Target, diazepam-binding inhibitor-like 5 from Rattus norvegicus: MSQVEFEMACASLKQLKGPLSDQEKLLVYSFYKQATQGDCNIPVPPATDVKAKAKWEAWMVNKGMSKMDAMRIYIAKVEELKKNETC

Starting antibody Fv, with VH and VL each numbered sequentially: VH: EVQLVQSGAEVKKPGASVKVSCKASGYTSIFSRIHWVRQAPGQGLEWIGGILTVAGYTKYRQKFQGRVTMTADTSTSTVYMELSSLRSEDTAVYYCARLSFMVVKGSGVFALAVWGQGTLVTVSS VL: DVQVTQSPSSLSASVGDRVTITCRSSQSLIDSNGKNDLSWYLHKPGKAPQLLIYEASTLQSGVPDRFSGSGSGTDFTLTISSLQPEDFATYYCMQSMGWILTFGQGTKVEIK

Predicted starting complex, target first:
């Protein structure tokens, strides 16, 4: 799986016209973090920071997934999001 | 109060396939890791594989690679495990379990905290 | 490939006995956050397995405090301080470092 394909997917995501849902944002974020940084290695955020907690949990659930697999999933999800805008 | 409810017992002939369902009830998340574990008579617990429901991302124990398929339907909070080319050695109780993040002092670990009731699959001539 | 091995494979004990089960991993189970990815389970025939201990030594909610866990890295111990009639079962350790989960072979605790 090509780093170039991953970088192209990142650029494509920024060009989408419509807003992403909260779940779509979390999904994209979680695989991006796993793809670029691997397993979540930061402390759990305070429960009062609901957004940070949700992002942390979405990343943490990917523990043990290889960076390459995370890139593949990210690319596939961005392609799906692009397809939904043309339909 | 998450609960996992599995489909009922199955009797199959060698060479057939079986598909066991595992439905989550209570509150649920599409960011769930569901794993399948079996126990054959007289044997210990054996991990089969797991699925990340939101992405359909799967990993299987090597011995099941090519015979097992795990899928998820997030709209119904249900995970499926299909085992094909059944043999008598596949006779077992099959469990689904949710791999849960257990908080410990600002971080945590994963453990199988929630289990389905088990599904007996019998493979006999 | 991470393997975990339990000792003993079985034991006989009386109510009130102190029981010790060991689990040894082929590699360190300390993850990138400094936590031990090792958990203990109880399994009785006809029932689903039950989580007892996670992170090597943290007791799951609802589990009696006669159960305790210790150890770190590669060597872990489950202790039952005073065995009760409901504790006759098979006990498993499990590693959860990555996506592949590995159970020990089990330790059957039988009535003497």
């Amino acid at each position: 799986m090509s780093q170039v394909e991953f970088e192209m997917a990142c650029a494509s995501l920024k060009q989408l016209k419509g807003p992403l849902s909260d779940q779509e944002k979390l999904l994209v974020y979680s695989f991006y973090k796993q793809a670029t940084q691997g397993d979540c290695n930061i402390p759990v955020p305070p429960a009062t920071d609901v957004k940070a907690k949700a992002k942390w949990e979405a990343w943490m659930v990917n523990k043990g997934m290889s960076k390459m697999d995370a890139m593949r999933i990210y690319i596939a999800k961005v392609e799906e999001l692009k397809k939904n805008e043309t339909c | 109060e998450v609960q996992l409810v599995q489909s009922g017992a199955e009797v199959k002939k060698p060479g057939a396939s079986v598909k066991v369902s595992c439905k989550a009830s209570g509150y649920t998340s599409i960011f769930s890791r569901i794993h399948w574990v079996r126990q054959a008579p007289g044997q210990g617990l054996e991990w089969i594989g797991g699925i990340l429901t939101v992405a359909g991302y799967t990993k299987y124990r090597q011995k099941f690679q090519g015979r097992v398929t795990m899928t998820a339907d997030t709209s119904t909070s249900t995970v499926y495990m299909e085992l094909s080319s059944l043999r008598s050695e596949d006779t077992a109780v099959y469990y689904c379990a949710r791999l849960s993040f257990m908080v410990v002092k600002g971080s945590g670990v994963f453990a199988l905290a929630v289990w389905g009731q088990g599904t007996l699959v019998t493979v006999s001539s | 490939d991470v393997q975990v091995t339990q000792s003993p494979s079985s034991l006989s004990a009386s109510v009130g006995d102190r029981v010790t089960i060991t689990c040894r991993s082929s590699q360190s189970l300390i993850d990138s956050n400094g936590k031990n990815d090792l958990s203990w389970y109880l399994h009785k025939p006809g029932k689903a397995p039950q989580l007892l201990i996670y992170e090597a030594s943290t007791l799951q909610s609802g589990v009696p405090d006669r159960f305790s866990g210790s150890g770190s890295g590669t060597d872990f111990t489950l202790t039952i301080s005073s065995l009760q009639p409901e504790d006759f079962a098979t006990y498993y350790c499990m590693q959860s470092m990555g996506w592949i989960l590995t159970f020990g072979q089990g330790t059957k605790v039988e009535i003497k």

The structures and binding effects described here all come from computed predictions, not from measurements.

## Design 1: VH 107

Problem: What happens when VH p.Ser107Gly removes a small side chain from CDR-H3?

Solution: The design ranks about level with the start, and the change is not kept. Serine only brushes target Val44, and glycine makes no lasting contact. Neighbouring VH Gly106 loses its backbone hydrogen bond to target Val44, apparently at little cost.

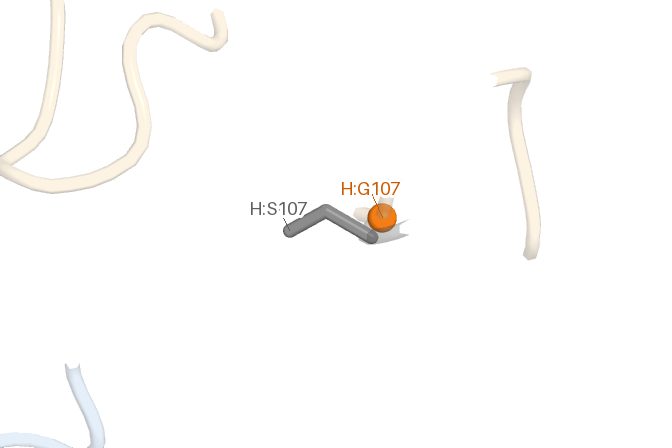
VH p.Ser107Gly, with the old side chain gray and the new orange; target residues, blue in close-ups, are too distant to appear here. These views use one predicted model apiece and draw its polar contacts as dashes; the discussion ignores those that don't recur across predictions.

## Design 2: VH 55 and VL 37

Problem: How does VH p.Ala55Met in CDR-H2 fare alongside VL p.Asp37Gln in CDR-L1?

Solution: The predicted effect is neutral, so neither is kept. Methionine retains alanine's contacts with target Phe31 and Ile73 and also reaches Leu27 and Lys77. Uncharged glutamine gives up aspartate's salt bridge to target Lys63. Extra packing may offset the lost charge pair, but the changes are not tested separately.

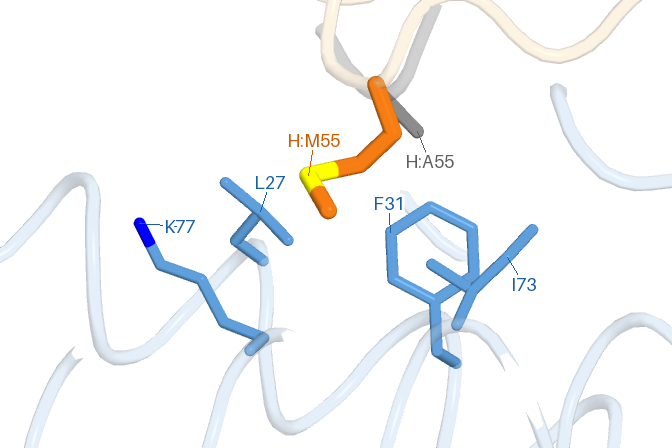
VH p.Ala55Met beside target Leu27, Phe31, Ile73 and Lys77.

## Design 3: VH 31 and VL 99

Problem: What follows from VH p.Phe31Ile in CDR-H1 together with VL p.Trp99Thr in CDR-L3?

Solution: The design is predicted to bind much more weakly and is set aside. Isoleucine still meets target Leu27, Ala58 and Val61, but misses Leu26, which phenylalanine reaches. Tryptophan lies against target Gly64 and hydrogen-bonds to the Lys63 backbone, whereas threonine only grazes that loop. Shrinking both aromatic side chains probably loosens the fit, though the share of each is unknown.

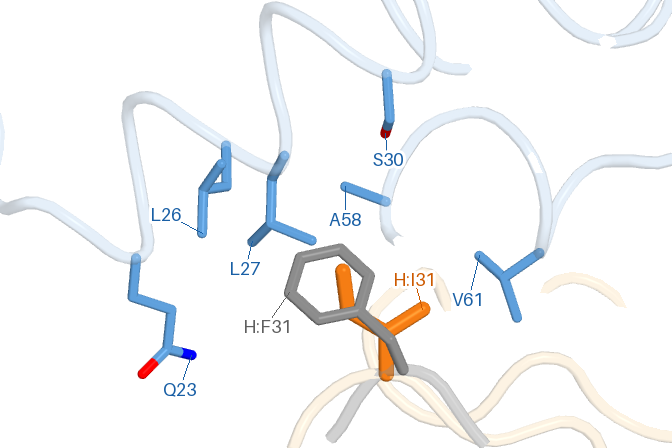
VH p.Phe31Ile among target residues including Leu26, Leu27, Ala58 and Val61.

## Design 4: VL 32

Problem: What does VL p.Ser32His do in CDR-L1?

Solution: The ranking hardly moves, and serine stays. It has no stable contact with the target, and the larger histidine only skims target Asp39, which seems too little to matter.

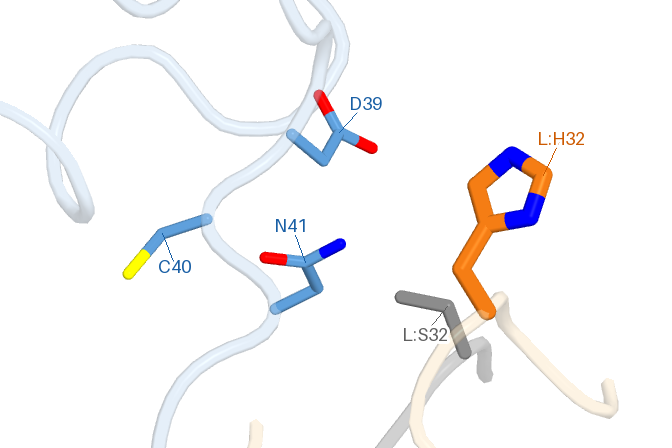
VL p.Ser32His near target Asp39, Cys40 and Asn41.

## Design 5: VH 33

Problem: How does the interface respond to VH p.Arg33Trp in CDR-H1?

Solution: The predicted effect is negative, so arginine stays. It rests against target Val61 and hydrogen-bonds to the Lys63 backbone. Tryptophan also meets target Val61 but bonds to that residue's backbone instead, while VH Phe31 loses touch with it. The rigid ring may fit this spot less well than a slender, flexible donor.

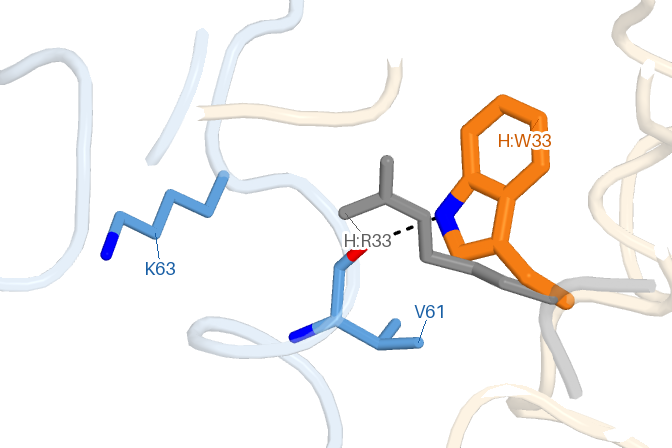
VH p.Arg33Trp with target Val61 and Lys63.

## Design 6: VH 31 and 52

Problem: What comes of pairing VH p.Phe31Val in CDR-H1 with VH p.Leu52Met in CDR-H2?

Solution: The pair ranks lower and is dropped. Valine gives up phenylalanine's packing against target Leu26, Leu27 and Ala58, and scarcely reaches Val61. Methionine preserves leucine's contacts with target Phe31 and Val61 and adds Asn62. The contacts suggest poorer coverage of the hydrophobic patch, although neither change is isolated.

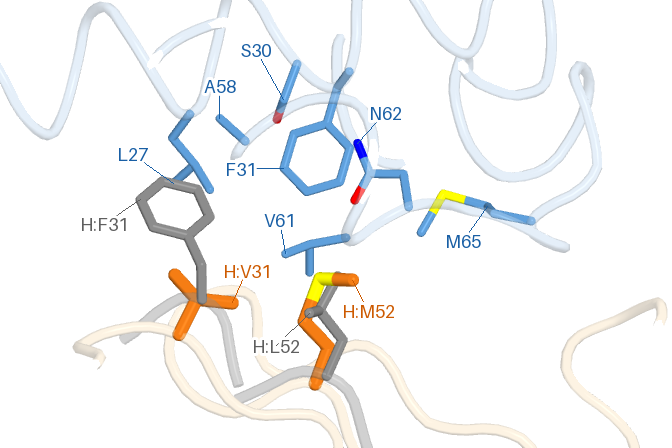
VH p.Leu52Met and p.Phe31Val near target residues including Leu27, Phe31, Ala58, Val61 and Asn62.

## Design 7: VL 35

Problem: What is the effect of VL p.Lys35His in CDR-L1?

Solution: This design is predicted to bind more tightly and becomes the best design so far. Neither lysine nor histidine holds a contact with the target, so the contacts do not explain the gain.

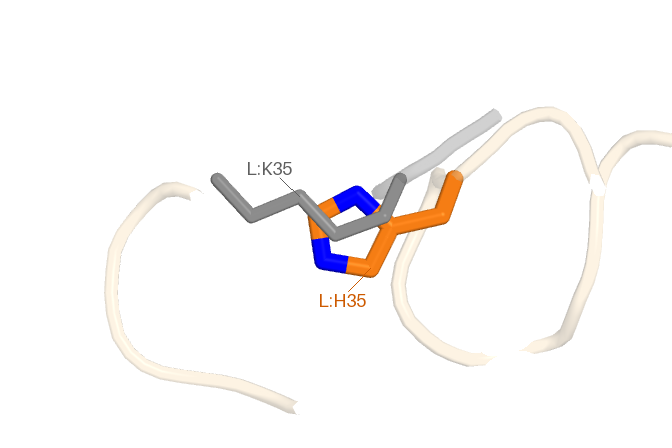
VL p.Lys35His, with no target residue near enough to draw.

## Design 8: VH 31

Problem: With VL His35 in place, how does VH p.Phe31Met fare?

Solution: It ranks about equal to the best design so far, and phenylalanine stays. Methionine keeps target Leu27, Ala58 and Val61, and trades Leu26 for Ser30 and Phe31, while CDR-H2 loses some packing. A long hydrophobic side chain seems able to stand in for the ring.

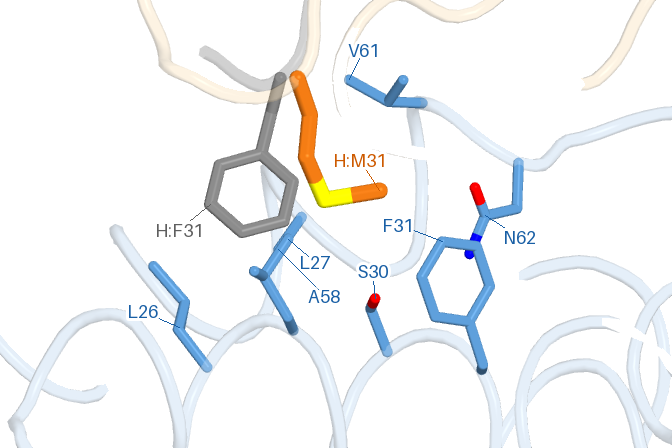
VH p.Phe31Met among target residues including Leu27, Ser30, Phe31, Ala58 and Val61.

## Design 9: VH 52 and VL 32

Problem: What happens when VH p.Leu52Lys and VL p.Ser32Lys add positive charge to CDR-H2 and CDR-L1?

Solution: The predicted effect is strongly negative, and both are discarded. VH Lys52 keeps leucine's contact with target Phe31 and hydrogen-bonds to Asn62, but loses Val61. VH Phe31 also comes away from target Leu26, Leu27 and Ala58. VL Lys32, unlike serine, bonds to the backbone of target Gln37 and Asp39. A charge at the hydrophobic patch plausibly costs more than these bonds return, though the pairing leaves that uncertain.

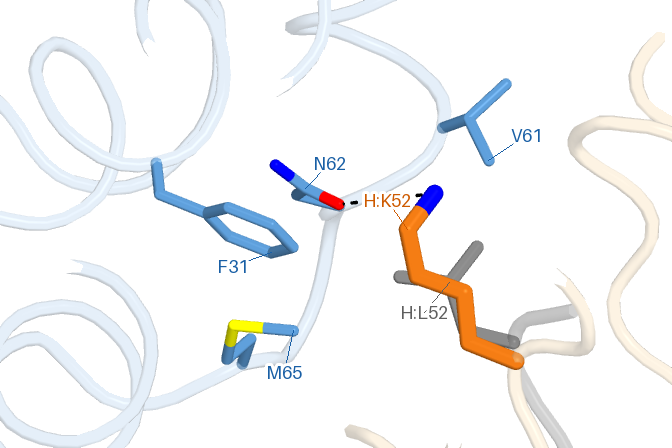
VH p.Leu52Lys beside target Phe31, Val61, Asn62 and Met65.

## Design 10: VH 101 and 107

Problem: How do VH p.Phe101Ile and VH p.Ser107Gly work together in CDR-H3?

Solution: The design ranks higher, and both changes join the best design so far. Isoleucine keeps phenylalanine's contacts with target Trp56, Glu57 and Met60 and adds Val61. Glycine, like serine, touches the target only lightly. Since glycine alone is neutral in the starting design, a better fit of the branched isoleucine against this helix is the likelier cause, though the changes may cooperate.

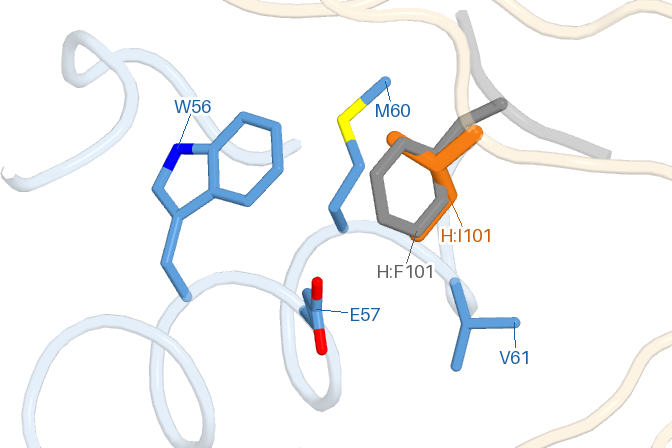
VH p.Phe101Ile against target Trp56, Glu57, Met60 and Val61.

## Design 11: VH 57 and 109

Problem: What do the larger side chains of VH p.Tyr57Trp in CDR-H2 and VH p.Val109Phe in CDR-H3 do?

Solution: Predicted binding is essentially unchanged, and neither is kept. Tryptophan covers target Met65, Asp69 and Ile73 as tyrosine does, but lacks its hydrogen bond to Asp69. Either residue at VH 109 merely grazes target Met60. At VH 57, broad packing may count for more than the bond.

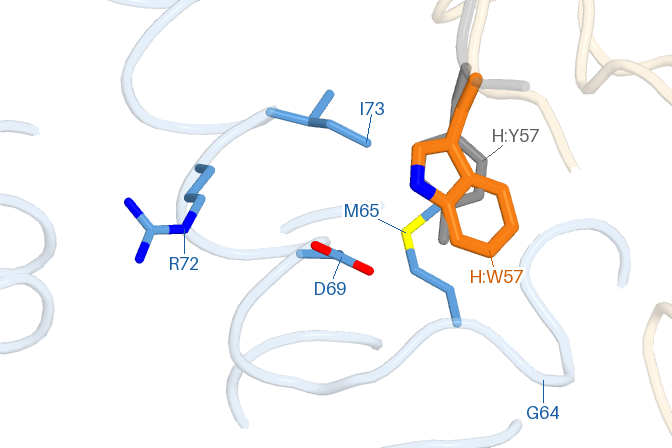
VH p.Tyr57Trp with target Gly64, Met65, Asp69, Arg72 and Ile73.

## Design 12: VH 55

Problem: What results from placing a ring in CDR-H2 with VH p.Ala55Phe?

Solution: The design is predicted to bind more weakly, so alanine stays. Alanine sits against target Phe31 and Ile73, while the new ring leaves the former and meets Ile73 and Ala76. Because flexible methionine appears tolerated in design 2, rigid bulk may be the difficulty.

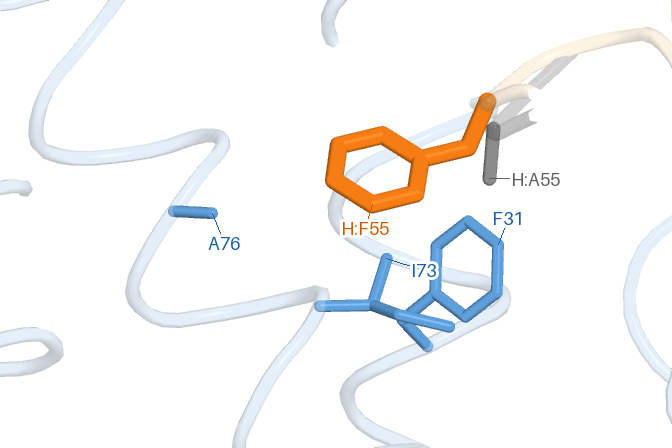
VH p.Ala55Phe near target Phe31, Ile73 and Ala76.

## Design 13: VH 57

Problem: How does VH p.Tyr57Val in CDR-H2 compare with the best design so far?

Solution: It ranks lower and is not kept. Valine reaches only target Ile73, giving up tyrosine's packing against Met65 and Asp69 along with the hydrogen bond. Tryptophan also lacks that bond yet holds level in design 11, so the lost aromatic surface is the more probable cause.

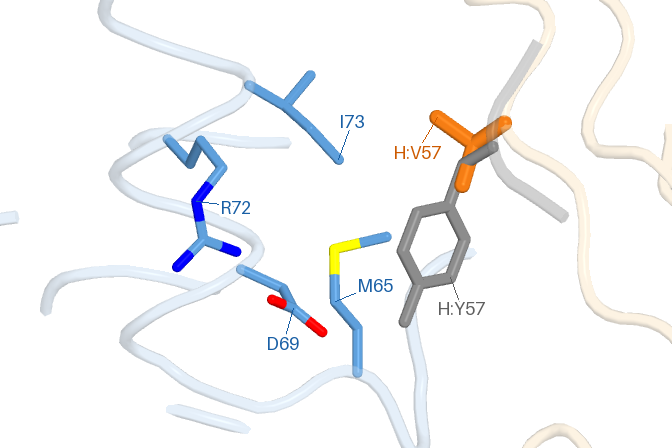
VH p.Tyr57Val beside target Met65, Asp69, Arg72 and Ile73.

## Design 14: VH 54

Problem: What does the extra carbon of VH p.Val54Ile do in CDR-H2?

Solution: The predicted effect is negligible, and valine stays. Both side chains nestle against target Leu27 and Phe31. A backbone hydrogen bond to target Lys77 appears while VH Ala55 loses contact with target Phe31, perhaps an even trade.

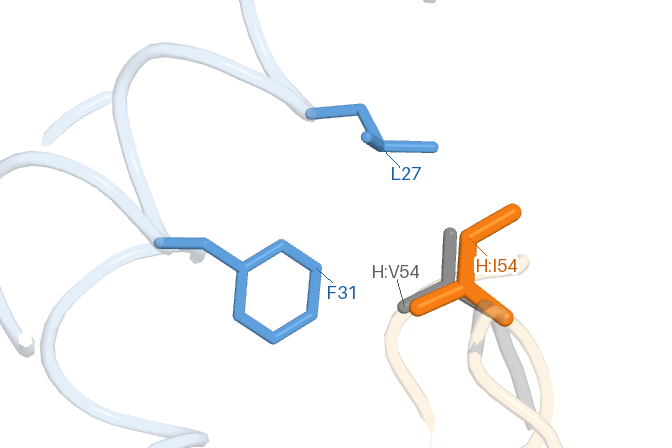
VH p.Val54Ile against target Leu27 and Phe31.

## Design 15: VH 110

Problem: What happens when VH p.Phe110Leu removes a ring from CDR-H3?

Solution: The design is predicted to bind slightly more tightly and becomes the best design so far. Leucine keeps phenylalanine's contacts with target Met60 and Lys63 but not Val61, whose backbone gains a hydrogen bond from VH Arg33. The smaller side chain may leave the arginine more room to settle.

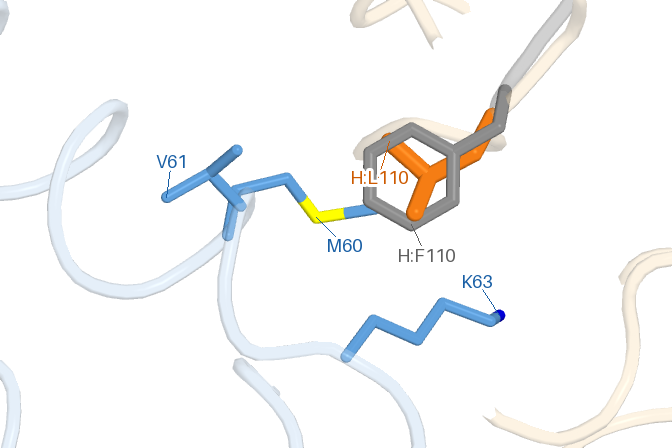
VH p.Phe110Leu with target Met60, Val61 and Lys63.

## Design 16: VH 59 and 108

Problem: How does VH p.Lys59Arg in CDR-H2 combine with VH p.Gly108Val in CDR-H3?

Solution: The combination ranks far lower and is dropped. Arginine keeps the positive charge but not lysine's salt bridge to target Asp69. Valine presses against target Trp56 and Met60, which glycine only brushes, while VH Val103 loses target Val44. The broken charge pair, strain in a loop deprived of a glycine, or both could be responsible.

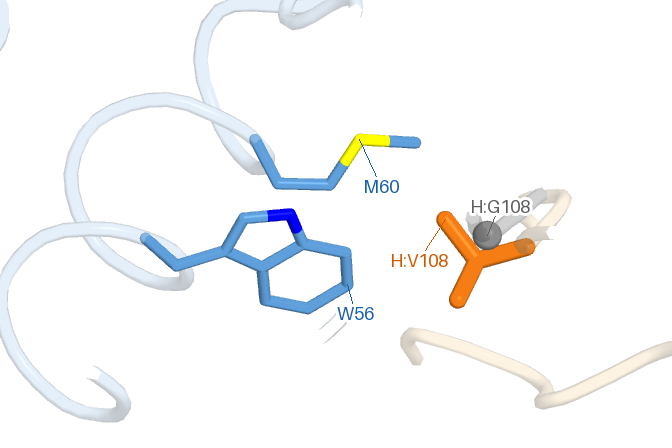
VH p.Gly108Val beside target Trp56 and Met60.

## Design 17: VL 99

Problem: What is the effect of a smaller, polar side chain in CDR-L3, with VL p.Trp99Asn?

Solution: The ranking is much the same, and tryptophan stays. It lies against target Gly64 and Met65, whereas asparagine only skims these and Asp69. The ring therefore seems dispensable here, which hints that its loss alone does not account for design 3.

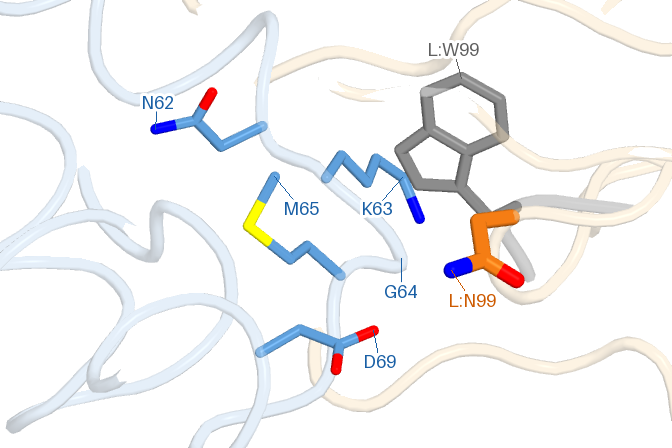
VL p.Trp99Asn near target Asn62, Lys63, Gly64, Met65 and Asp69.

## Design 18: VH 104

Problem: What does VH p.Val104Ile do in CDR-H3?

Solution: The predicted effect is neutral, and the change is not kept. Neither side chain stays in contact with the target. Adjacent VH Val103 picks up target Trp56 without evident benefit.

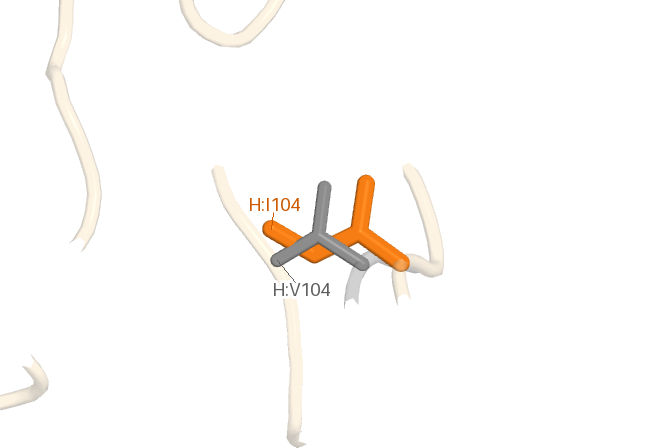
VH p.Val104Ile, with no target residue close enough to show.

## The overall best design

Design 15 is the best overall, carrying VL p.Lys35His with VH p.Phe101Ile, p.Ser107Gly and p.Phe110Leu. It ranks far higher than the start, and its interface is predicted with confidence.

Its sequence: VH: EVQLVQSGAEVKKPGASVKVSCKASGYTSIFSRIHWVRQAPGQGLEWIGGILTVAGYTKYRQKFQGRVTMTADTSTSTVYMELSSLRSEDTAVYYCARLSIMVVKGGGVLALAVWGQGTLVTVSS VL: DVQVTQSPSSLSASVGDRVTITCRSSQSLIDSNGHNDLSWYLHKPGKAPQLLIYEASTLQSGVPDRFSGSGSGTDFTLTISSLQPEDFATYYCMQSMGWILTFGQGTKVEIK

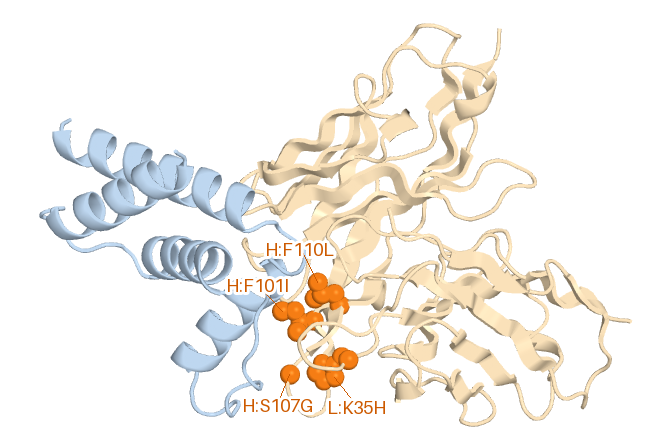
The final complex, with the target pale blue, the binder pale orange and side chains that differ from the start as orange spheres.

## What does this target want from a binder?

The predictions favor hydrophobic cover over target Leu27, Phe31, Ala58 and Val61. That means phenylalanine or methionine at VH 31, leucine at VH 52, valine or isoleucine at VH 54, and a small or flexible residue at VH 55. Target Met65, Asp69 and Ile73 suit a broad aromatic ring at VH 57. Around target Trp56 and Met60, the best design uses aliphatic VH Ile101 and Leu110, the latter for only a slight gain.

Polar contacts complete the modelled interface. VH Arg33 bonds to the backbone of target Val61 and Lys63, VH Lys59 pairs with target Asp69, and VL Asp31 and Asp37 pair with target Lys63. Histidine is favored over lysine at VL 35, for reasons the contacts do not show.

The predictions disfavor tryptophan at VH 33, phenylalanine at VH 55 and valine at VH 57. On the less certain evidence of paired changes, they also argue against short branched residues at VH 31, a positive charge at VH 52, and arginine at VH 59 combined with valine at VH 108.